Mutations in a nanobody designed against a YciI family protein

The target was a YciI family protein from Gammaproteobacteria.

Target sequence: MQLYIISLKYKVSLARVEEVFSAHIAYTERLHAEGKVIISGRREPRTGGVLVAANCTSEEIKEIVANDPYHINNIADFEIIDFIPTRLWDKRLNDFSV

Starting nanobody, numbered sequentially along the chain: QVKLQESGGGLVQPGESLTLSCAVSVRLEQLAYLGWYRQAPGKQREMVASILSSGITFYLDSVKGRFTVSRDNTKNTVKLQMNSLKPEDTAIYYCNAFEFRGTRVNTYWGQGTQVTVSS

Computed backbone of the complex, before any changes:
């Protein structure tokens, strides 16, 4: 199974981020309901976020970025790292195939 | 840097058509994503139509069947054909593109072109 790490780094003030935050959260919740986002979280310190996507083609990942309110409103810079998990060392993660 | 320049906006009557063009300063084949977005006064910006490097297209539901996105690789342009225009289509229309530079998503926006459909 191929996974995608989608890293977001804010390029605007936290005030501007907060104006778009609810839309971004609603979007990521829809992606989760569709089975396409399996993990989401905030960077520490609060400089951005991270999503882990699954069950997606490389074309679908482009569309995921394109429809993110943080992309649409020019809030964050994005990075995407795709990988195949070859080892799952925590028993709570045994549901993922390698 | 990739530069995007929109053109083709204007004032039209309901039911009329417009074609927007986006001139791109690089070969379109270098870009992973090309899309049209719009922002009406007091509203959030929204995706209207997009075309991936594969040629797959996506449309906002309210414009399906009326709008068509296409690209012309020989002219390095992306077009949005807008038919059966309605007053609710009034907005500034923006061209957007991104490309991959390693893991980074490099994103580019045009300055926008106004479309006004009289009510």
């Amino acid at each position: 199974m191929q996974l995608y790490i989608i890293s977001l780094k804010y390029k605007v003030s936290l005030a501007r981020v907060e104006e778009v935050f609810s839309a971004h959260i609603a979007y990521t919740e829809r992606l989760h309901a569709e089975g396409k986002v399996i993990i989401s979280g905030r960077r520490e310190p609060r400089t951005g976020g991270v999503l882990v996507a699954a069950n997606c083609t490389s074309e679908e990942i482009k569309e995921i970025v394109a429809n993110d309110p943080y992309h649409i409103n020019n809030i964050a810079d994005f990075e995407i790292i795709d990988f195949i998990p070859t080892r799952l060392w925590d028993k709570r993660l045994n549901d993922f195939s390698v | 840097q990739v530069k995007l320049q929109e053109s083709g906006g204007g004032l039209v009557q309901p039911g009329e058509s417009l074609t927007l063009s986006c001139a791109v300063s690089v070969r379109l084949e270098q870009l992973a994503y090309l899309g049209w977005y719009r922002q009406a006064p007091g509203k959030q910006r929204e995706m209207v139509a997009s075309i991936l490097s594969s040629g797959i297209t996506f449309y906002l539901d309210s414009v399906k069947g009326r709008f068509t996105v296409s690209r012309d690789n020989t002219k390095n342009t992306v077009k949005l054909q807008m038919n059966s225009l309605k007053p609710e289509d009034t907005a500034i229309y923006y061209c957007n593109a991104f490309e991959f530079r390693g893991t980074r998503v490099n994103t580019y926006w045009g300055q926008g072109t106004q479309v006004t459909v009289s009510s």

All structures and binding effects described here were predicted by computation, and none was measured.

1. S50H and V105L together were expected to hurt greatly, so the starting design remained the template, the best design so far. In CDR2, His50 packed against target Glu63, which serine had only grazed. In CDR3, Leu105 kept the backbone hydrogen bond to target Phe78 but traded packing on target Ile80 for Val65, a contact that binder Phe98 lost. Leucine may have competed with its neighbour, though the histidine could equally have been responsible.

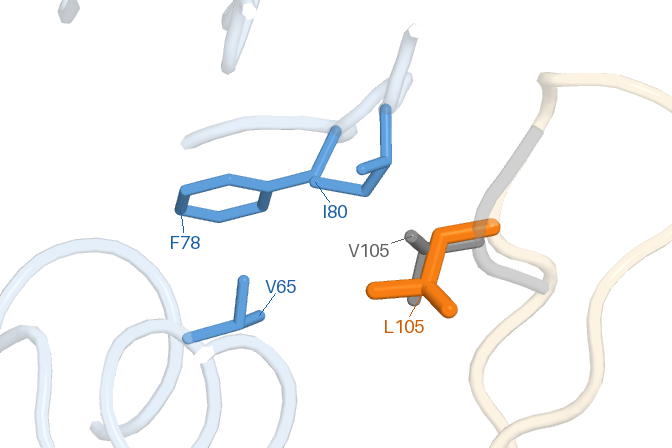
V105L beside target Val65, Phe78 and Ile80, with the old side chain in gray, the new one in orange and target residues in blue. Here and below, any dashes link polar atoms that lie close in one sampled model; the description keeps to bonds found in a majority of the models.

2. The variant with T57L, T103P and T107S was far less likely to bind, by the model, and was dropped. It could not be placed reliably on the target. In the template, Thr57 had no lasting contact, Thr107 rested on target His71, and Thr103 formed a backbone hydrogen bond with target Ile80. Proline lacks an amide hydrogen and restricts the backbone, so it plausibly disturbed that pairing.

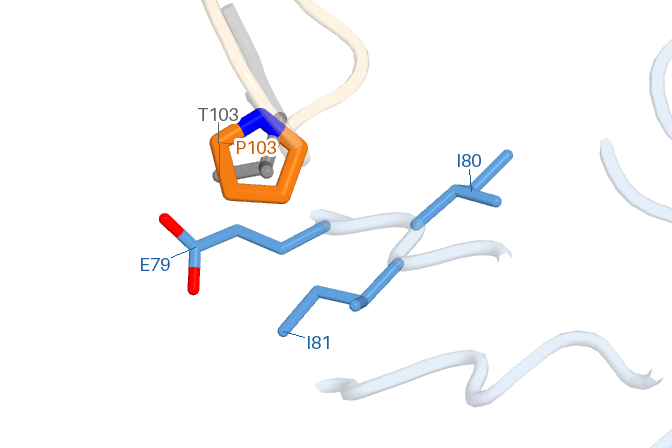
T103P near target Glu79, Ile80 and Ile81, with the variant laid onto the template's pose.

3. A32L, S53T and F58P underperformed the template by a wide margin in silico. Binder Ala32 in CDR1 and Ser53 in CDR2 had both met target Lys62, through packing and a hydrogen bond respectively, while Phe58 lay against target Glu63. Crowding near the lysine or a proline in the CDR2 strand could have been the cause, but no dependable complex emerged to tell them apart.

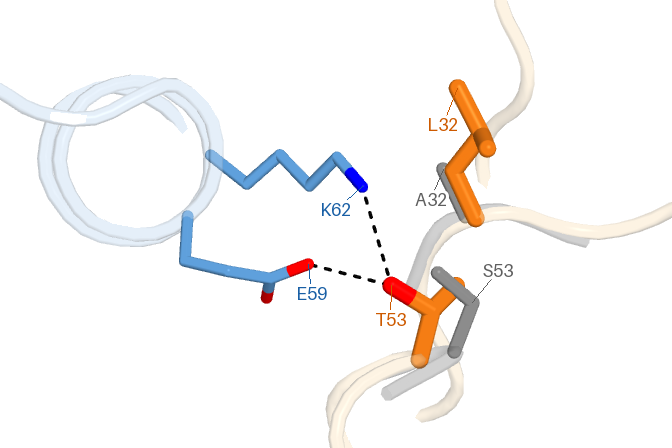
S53T and A32L with target Glu59 and Lys62.

4. Y33R, I56Y and R104T were predicted to be very damaging, and the binding mode became uncertain. Binder Tyr33 had covered target Ala66, Arg104 had leaned on target Glu79, and Ile56 had only skimmed target Glu59. A charged arginine seemed a poor substitute for an aromatic ring over alanine's methyl group, although its effect was not isolated.

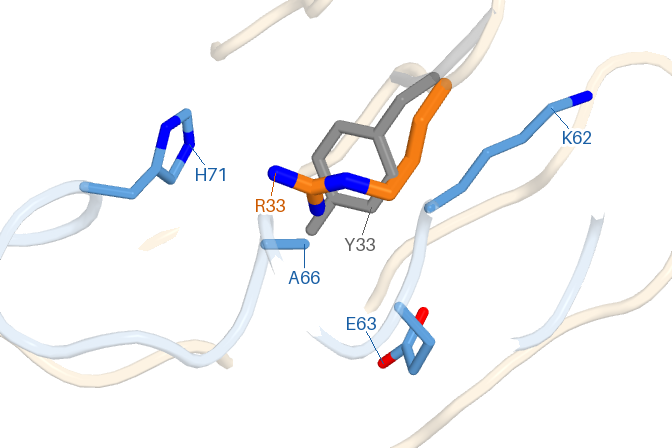
Y33R among target Lys62, Glu63, Ala66 and His71, with the variant superimposed on the template's pose.

5. Combining L52I, F58L and F98I was expected to hurt severely. The template's Leu52 had packed against target Glu59 and Lys62, its Phe58 against target Glu63, and its Phe98 across target Lys62, Val65, Ala66 and His71. The variant had no convincing placement even though every replacement was hydrophobic, which suggested that shape mattered along this helical surface.

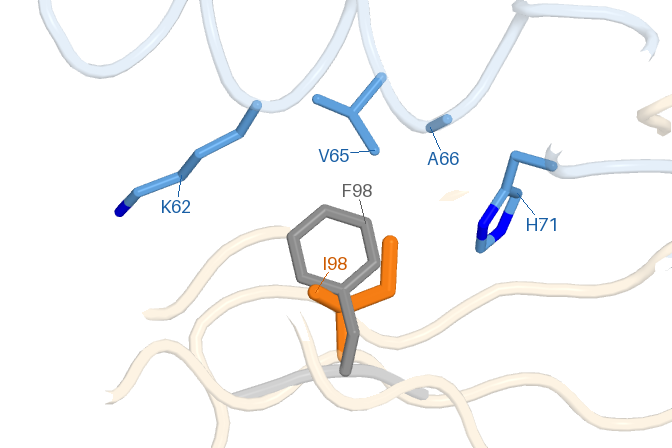
F98I, overlaid on the template's pose, with target Lys62, Val65, Ala66 and His71.

6. T103Y with V105M was predicted to be tolerated, about level with the template, and was not adopted. Both CDR3 positions kept their backbone hydrogen bonds to the target strand. Tyr103 packed on target Ile80 as well as Ile81, and Met105 shifted from target Ile80 to Val65. Binder Ser53 and Phe100 lost their contacts with target Lys62, and Phe98 lost target Val65. Gains may have offset losses, and that last loss alone now seemed unlikely to explain variant 1.

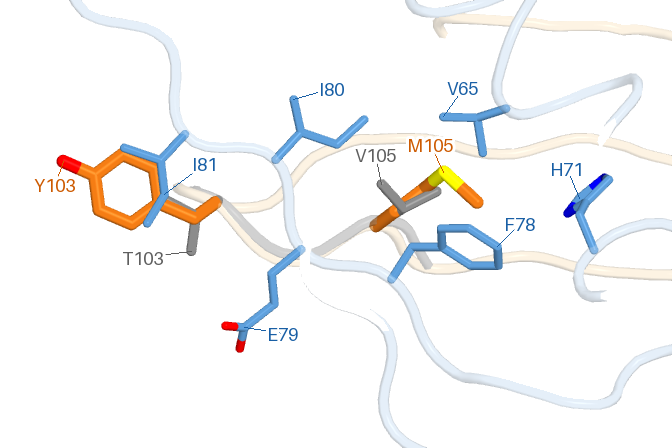
T103Y and V105M with target Val65, His71 and the strand from Phe78 to Ile81.

7. F58S and T107S outperformed the template in silico, and both were carried forward. Ser58 replaced aromatic packing on target Glu63 with a hydrogen bond, and Ser107 likewise hydrogen-bonded to target His71, where threonine had only packed. Binder Leu52 gained contact with target Glu63, while Asn96 lost its hydrogen bond to target His71 and Phe98 its packing there. Small hydroxyl side chains probably suited these polar partners, though neither mutation could be credited alone. The result also made T107S a less likely culprit in variant 2.

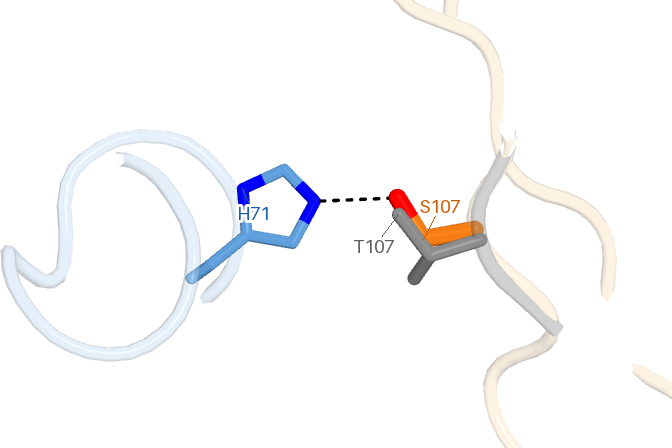
T107S next to target His71.

8. With A32H, I56N and F98W, the nanobody was much less likely to bind than the new template, by the model. Asn56 gained a hydrogen bond to target Glu59, but His32 hardly reached target Lys62, and Trp98 kept that lysine while losing target Val65 and Ala66. Binder Ser53 also let go of target Lys62, and Leu52 of target Glu63. The larger rings may have kept the binder from settling against the helix.

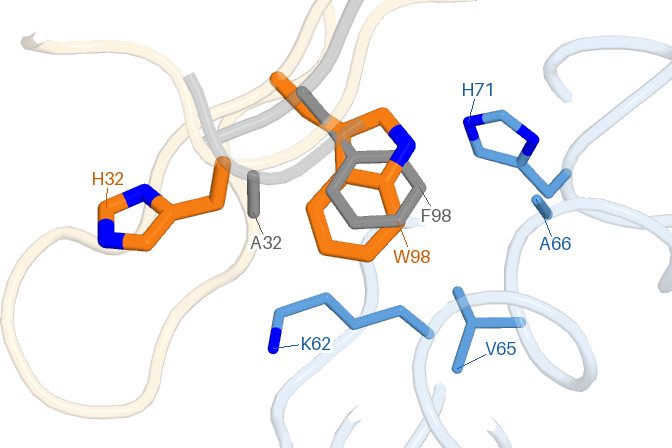
F98W and A32H with target Lys62, Val65, Ala66 and His71.

9. N96K plus V105I was predicted to be strongly damaging. Lys96 hydrogen-bonded to target His71, which asparagine had only brushed, and Ile105 kept valine's contacts while taking over target Val65 from binder Phe98. The hydrogen bond to target Glu63 passed from binder Ser58 to Ser50. These exchanges did not explain so large a decline, though a partly buried lysine charge was a possible cost.

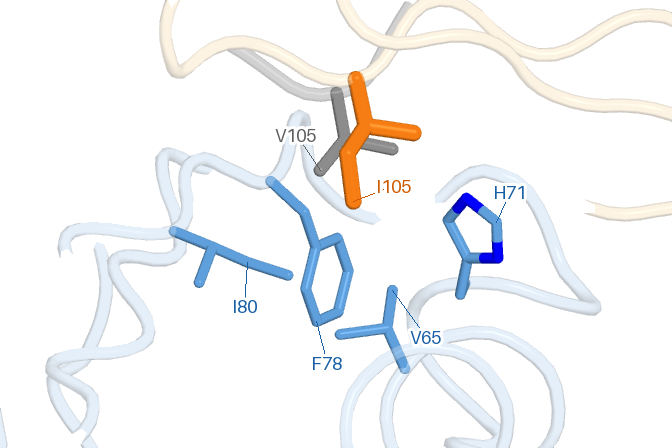
V105I among target Val65, His71, Phe78 and Ile80.

10. A32G, L52F and F98L underperformed in silico and were not kept. Phe52 reached the same target residues as leucine, namely Glu59, Lys62 and Glu63. Gly32 nearly lost touch with target Lys62, and binder Ser53 lost its hydrogen bond there. Leu98 held target Ala66 and gained His71, but gave up Lys62 and Val65. The smaller side chains at binder positions 32 and 98 probably left the lysine less well supported.

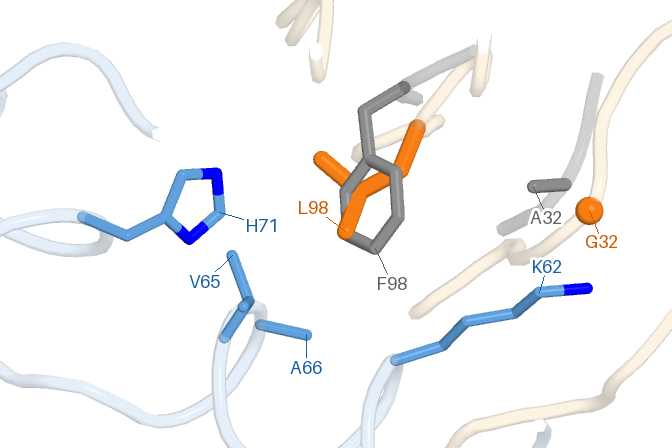
F98L and A32G beside target Lys62, Val65, Ala66 and His71.

11. Pairing F98W with T103I was expected to hurt badly. Ile103 preserved the backbone bond to target Ile80 and added packing on Glu79, whereas Trp98 again lost target Val65 and Ala66. In CDR2, Ser53 and Ser54 lost their hydrogen bonds and Leu52 its contact with target Glu63, although Ser50 gained a bond to that glutamate. The resemblance to variant 8 pointed to a poor fit for tryptophan, without proving it.

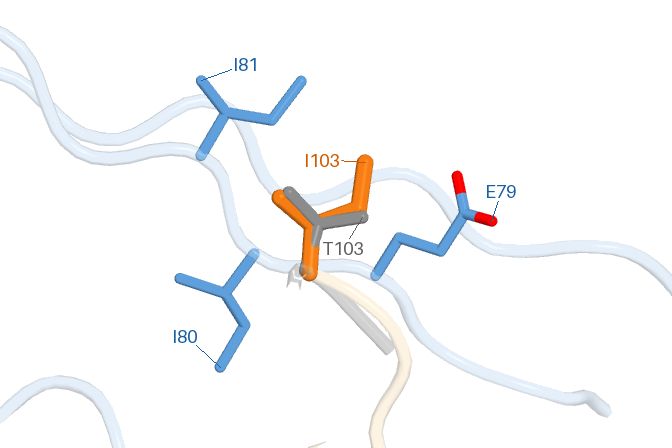
T103I alongside target Glu79, Ile80 and Ile81.

12. By the model, L52N, F98Y and S107Y made binding far less likely, and no trustworthy arrangement of the complex was found. The mutations made binder positions 52 and 98 more polar where they had packed on the target helix, and put a large ring where Ser107 had bonded to target His71. Either lost hydrophobic contact or crowding could have contributed.

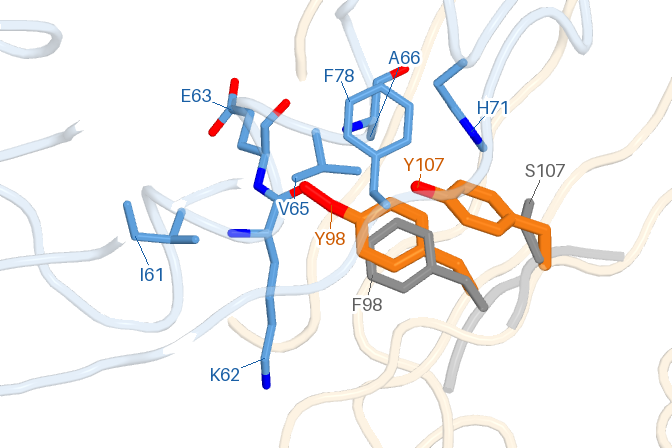
F98Y and S107Y with nearby target residues, including Lys62, Val65, Ala66, His71 and Phe78.

13. N96L, F98N and T103S heavily underperformed the template in silico. Leu96 packed on target His71 and Asn98 hydrogen-bonded to it, but phenylalanine's packing on target Lys62, Val65 and Ala66 was gone. Ser103 kept its backbone bond while losing target Ile81, and binder Ser53 and Arg104 lost their contacts too. New contacts from binder Tyr33 to target Glu63, and from framework Tyr37 and Met47 to target Asn67, apparently could not compensate.

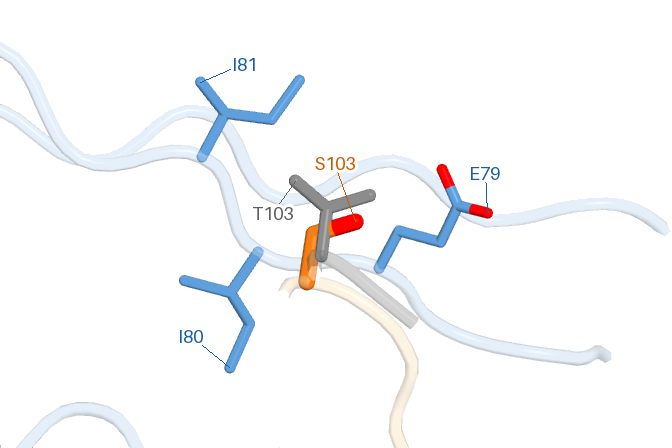
T103S beside target Glu79, Ile80 and Ile81.

14. N96R and V105L were predicted to be highly damaging, and the nanobody's position was left unresolved. Binder Asn96 had sat at the edge of target His71, and Val105 against target Phe78 and Ile80. As in variant 9, a long cationic residue at 96 may have been hard to accommodate. However, V105L had also featured in variant 1, so both mutations remained suspect.

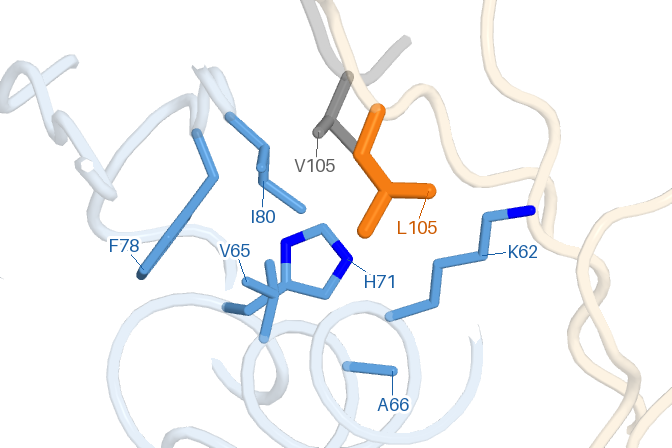
V105L with surrounding target residues, including Val65, Phe78 and Ile80.

15. L52H, S54R and V105W were expected to hurt considerably. Without a reliable structure, only the old contacts offered clues. Binder Leu52 had packed along the target helix, Ser54 had hydrogen-bonded to target Glu59, and Val105 had fitted against target Phe78 and Ile80. Rigid tryptophan may have been too bulky at a position that had accepted flexible methionine.

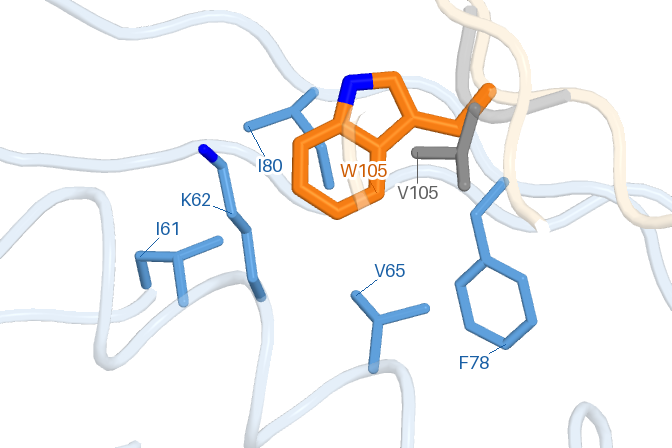
V105W among target Ile61, Lys62, Val65, Phe78 and Ile80.

16. The variant carrying F98M, T103S and R104I was less likely to bind, by the model. Met98 retained target Lys62 and Ala66 and exchanged Val65 for His71. Ser103 kept its backbone bond and hydrogen-bonded to target Glu79 but lost Ile81, while Ile104 scarcely met the glutamate on which arginine had packed. Binder Ser53 and Ser54 both lost their hydrogen bonds. Like leucine, methionine seemed at best a partial substitute for Phe98.

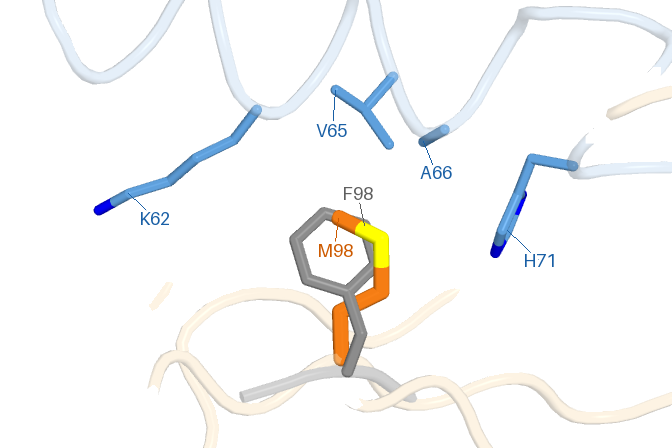
F98M with target Lys62, Val65, Ala66 and His71.

17. In silico, S54I with F100G underperformed sharply and yielded no credible binding mode. Isoleucine removed the hydroxyl with which binder Ser54 could engage target Glu59. Glycine removed the CDR3 ring that had bridged target Lys62 in the helix and Ile80 in the strand, and it may also have loosened the loop.

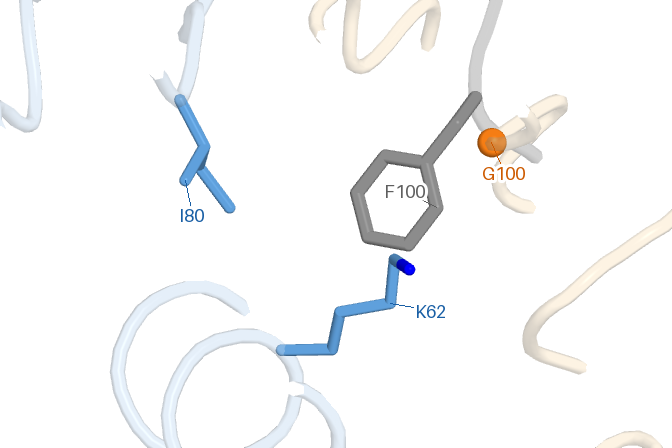
F100G near target Lys62 and Ile80.

18. Y33I, L52H and T103R were predicted to be severely damaging, with the complex too uncertain to show new contacts. Binder position 103, beside target Ile80 and Ile81, had accepted a large residue in variant 6. Suspicion therefore fell more on losing Tyr33 over target Ala66 and Leu52 along the target helix, though arginine's charge could not be ruled out.

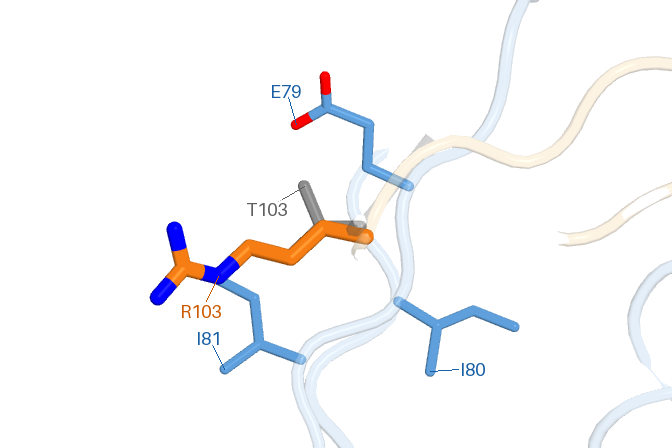
T103R next to target Glu79, Ile80 and Ile81.

19. S53D, I56R and R101V were predicted to be advantageous, and this variant became the template. Asp53 turned serine's hydrogen bond with target Lys62 into a salt bridge. Arg56 packed on target Glu59 and formed salt bridges with both it and Glu63, which isoleucine had barely reached. Binder position 101 had no persistent contact before or after. Charge matching between CDR2 and the helix was the likeliest explanation, although the mutations were not tested separately.

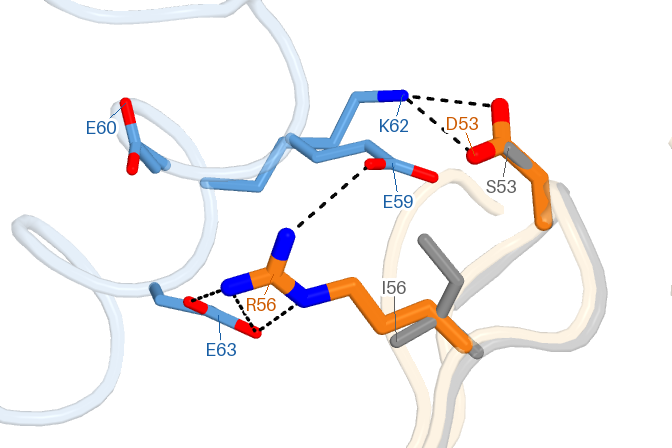
I56R and S53D with target Glu59, Glu60, Lys62 and Glu63.

The best design overall was variant 19, which carried S53D, I56R, F58S, R101V and T107S. It far outperformed the starting nanobody in silico, and its interface was predicted with confidence.

Final sequence: QVKLQESGGGLVQPGESLTLSCAVSVRLEQLAYLGWYRQAPGKQREMVASILDSGRTSYLDSVKGRFTVSRDNTKNTVKLQMNSLKPEDTAIYYCNAFEFVGTRVNSYWGQGTQVTVSS

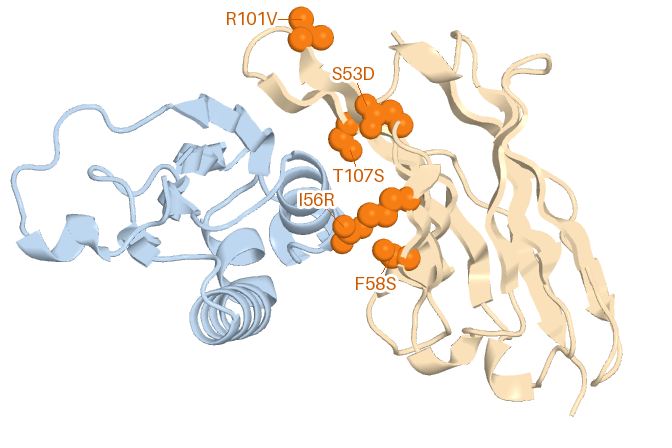
The whole final complex, with the target in pale blue, the binder in pale orange and the side chains that differ from the start as orange spheres.

The predictions favored a CDR2 that complemented the charged face of the target helix: an acid at binder position 53 for target Lys62, arginine at 56 for target Glu59 and Glu63, and serines at 54 and 58 to hydrogen-bond with those glutamates. In CDR3, a small hydroxyl side chain at 107 suited target His71. Because mutations always came in groups, these preferences were inferred from combinations.

The favored designs also kept their nonpolar packing. Binder Phe98 lay over target Lys62, Val65 and Ala66, with Tyr33 on the same alanine and Ala32, Leu52 and Phe100 around the lysine. Binder Thr103 and Val105 paired backbone to backbone with target Ile80 and Phe78, and tyrosine and methionine were jointly tolerated in their place. Framework Tyr37, Arg45 and Trp109 packed on target Ile72 and were never varied.

The predictions argued most consistently against replacing binder Phe98. Every variant that did so fell behind, those with leucine or methionine less steeply. Variants that changed binder Ala32, Tyr33, Leu52, Ser54, Asn96 or Phe100 were also disfavored, as were those with proline at 58 or 103, or with leucine, isoleucine or tryptophan at 105. Overall, the model preferred an intact hydrophobic centre and strand pairing, with matched charges and hydrogen bonds added around them.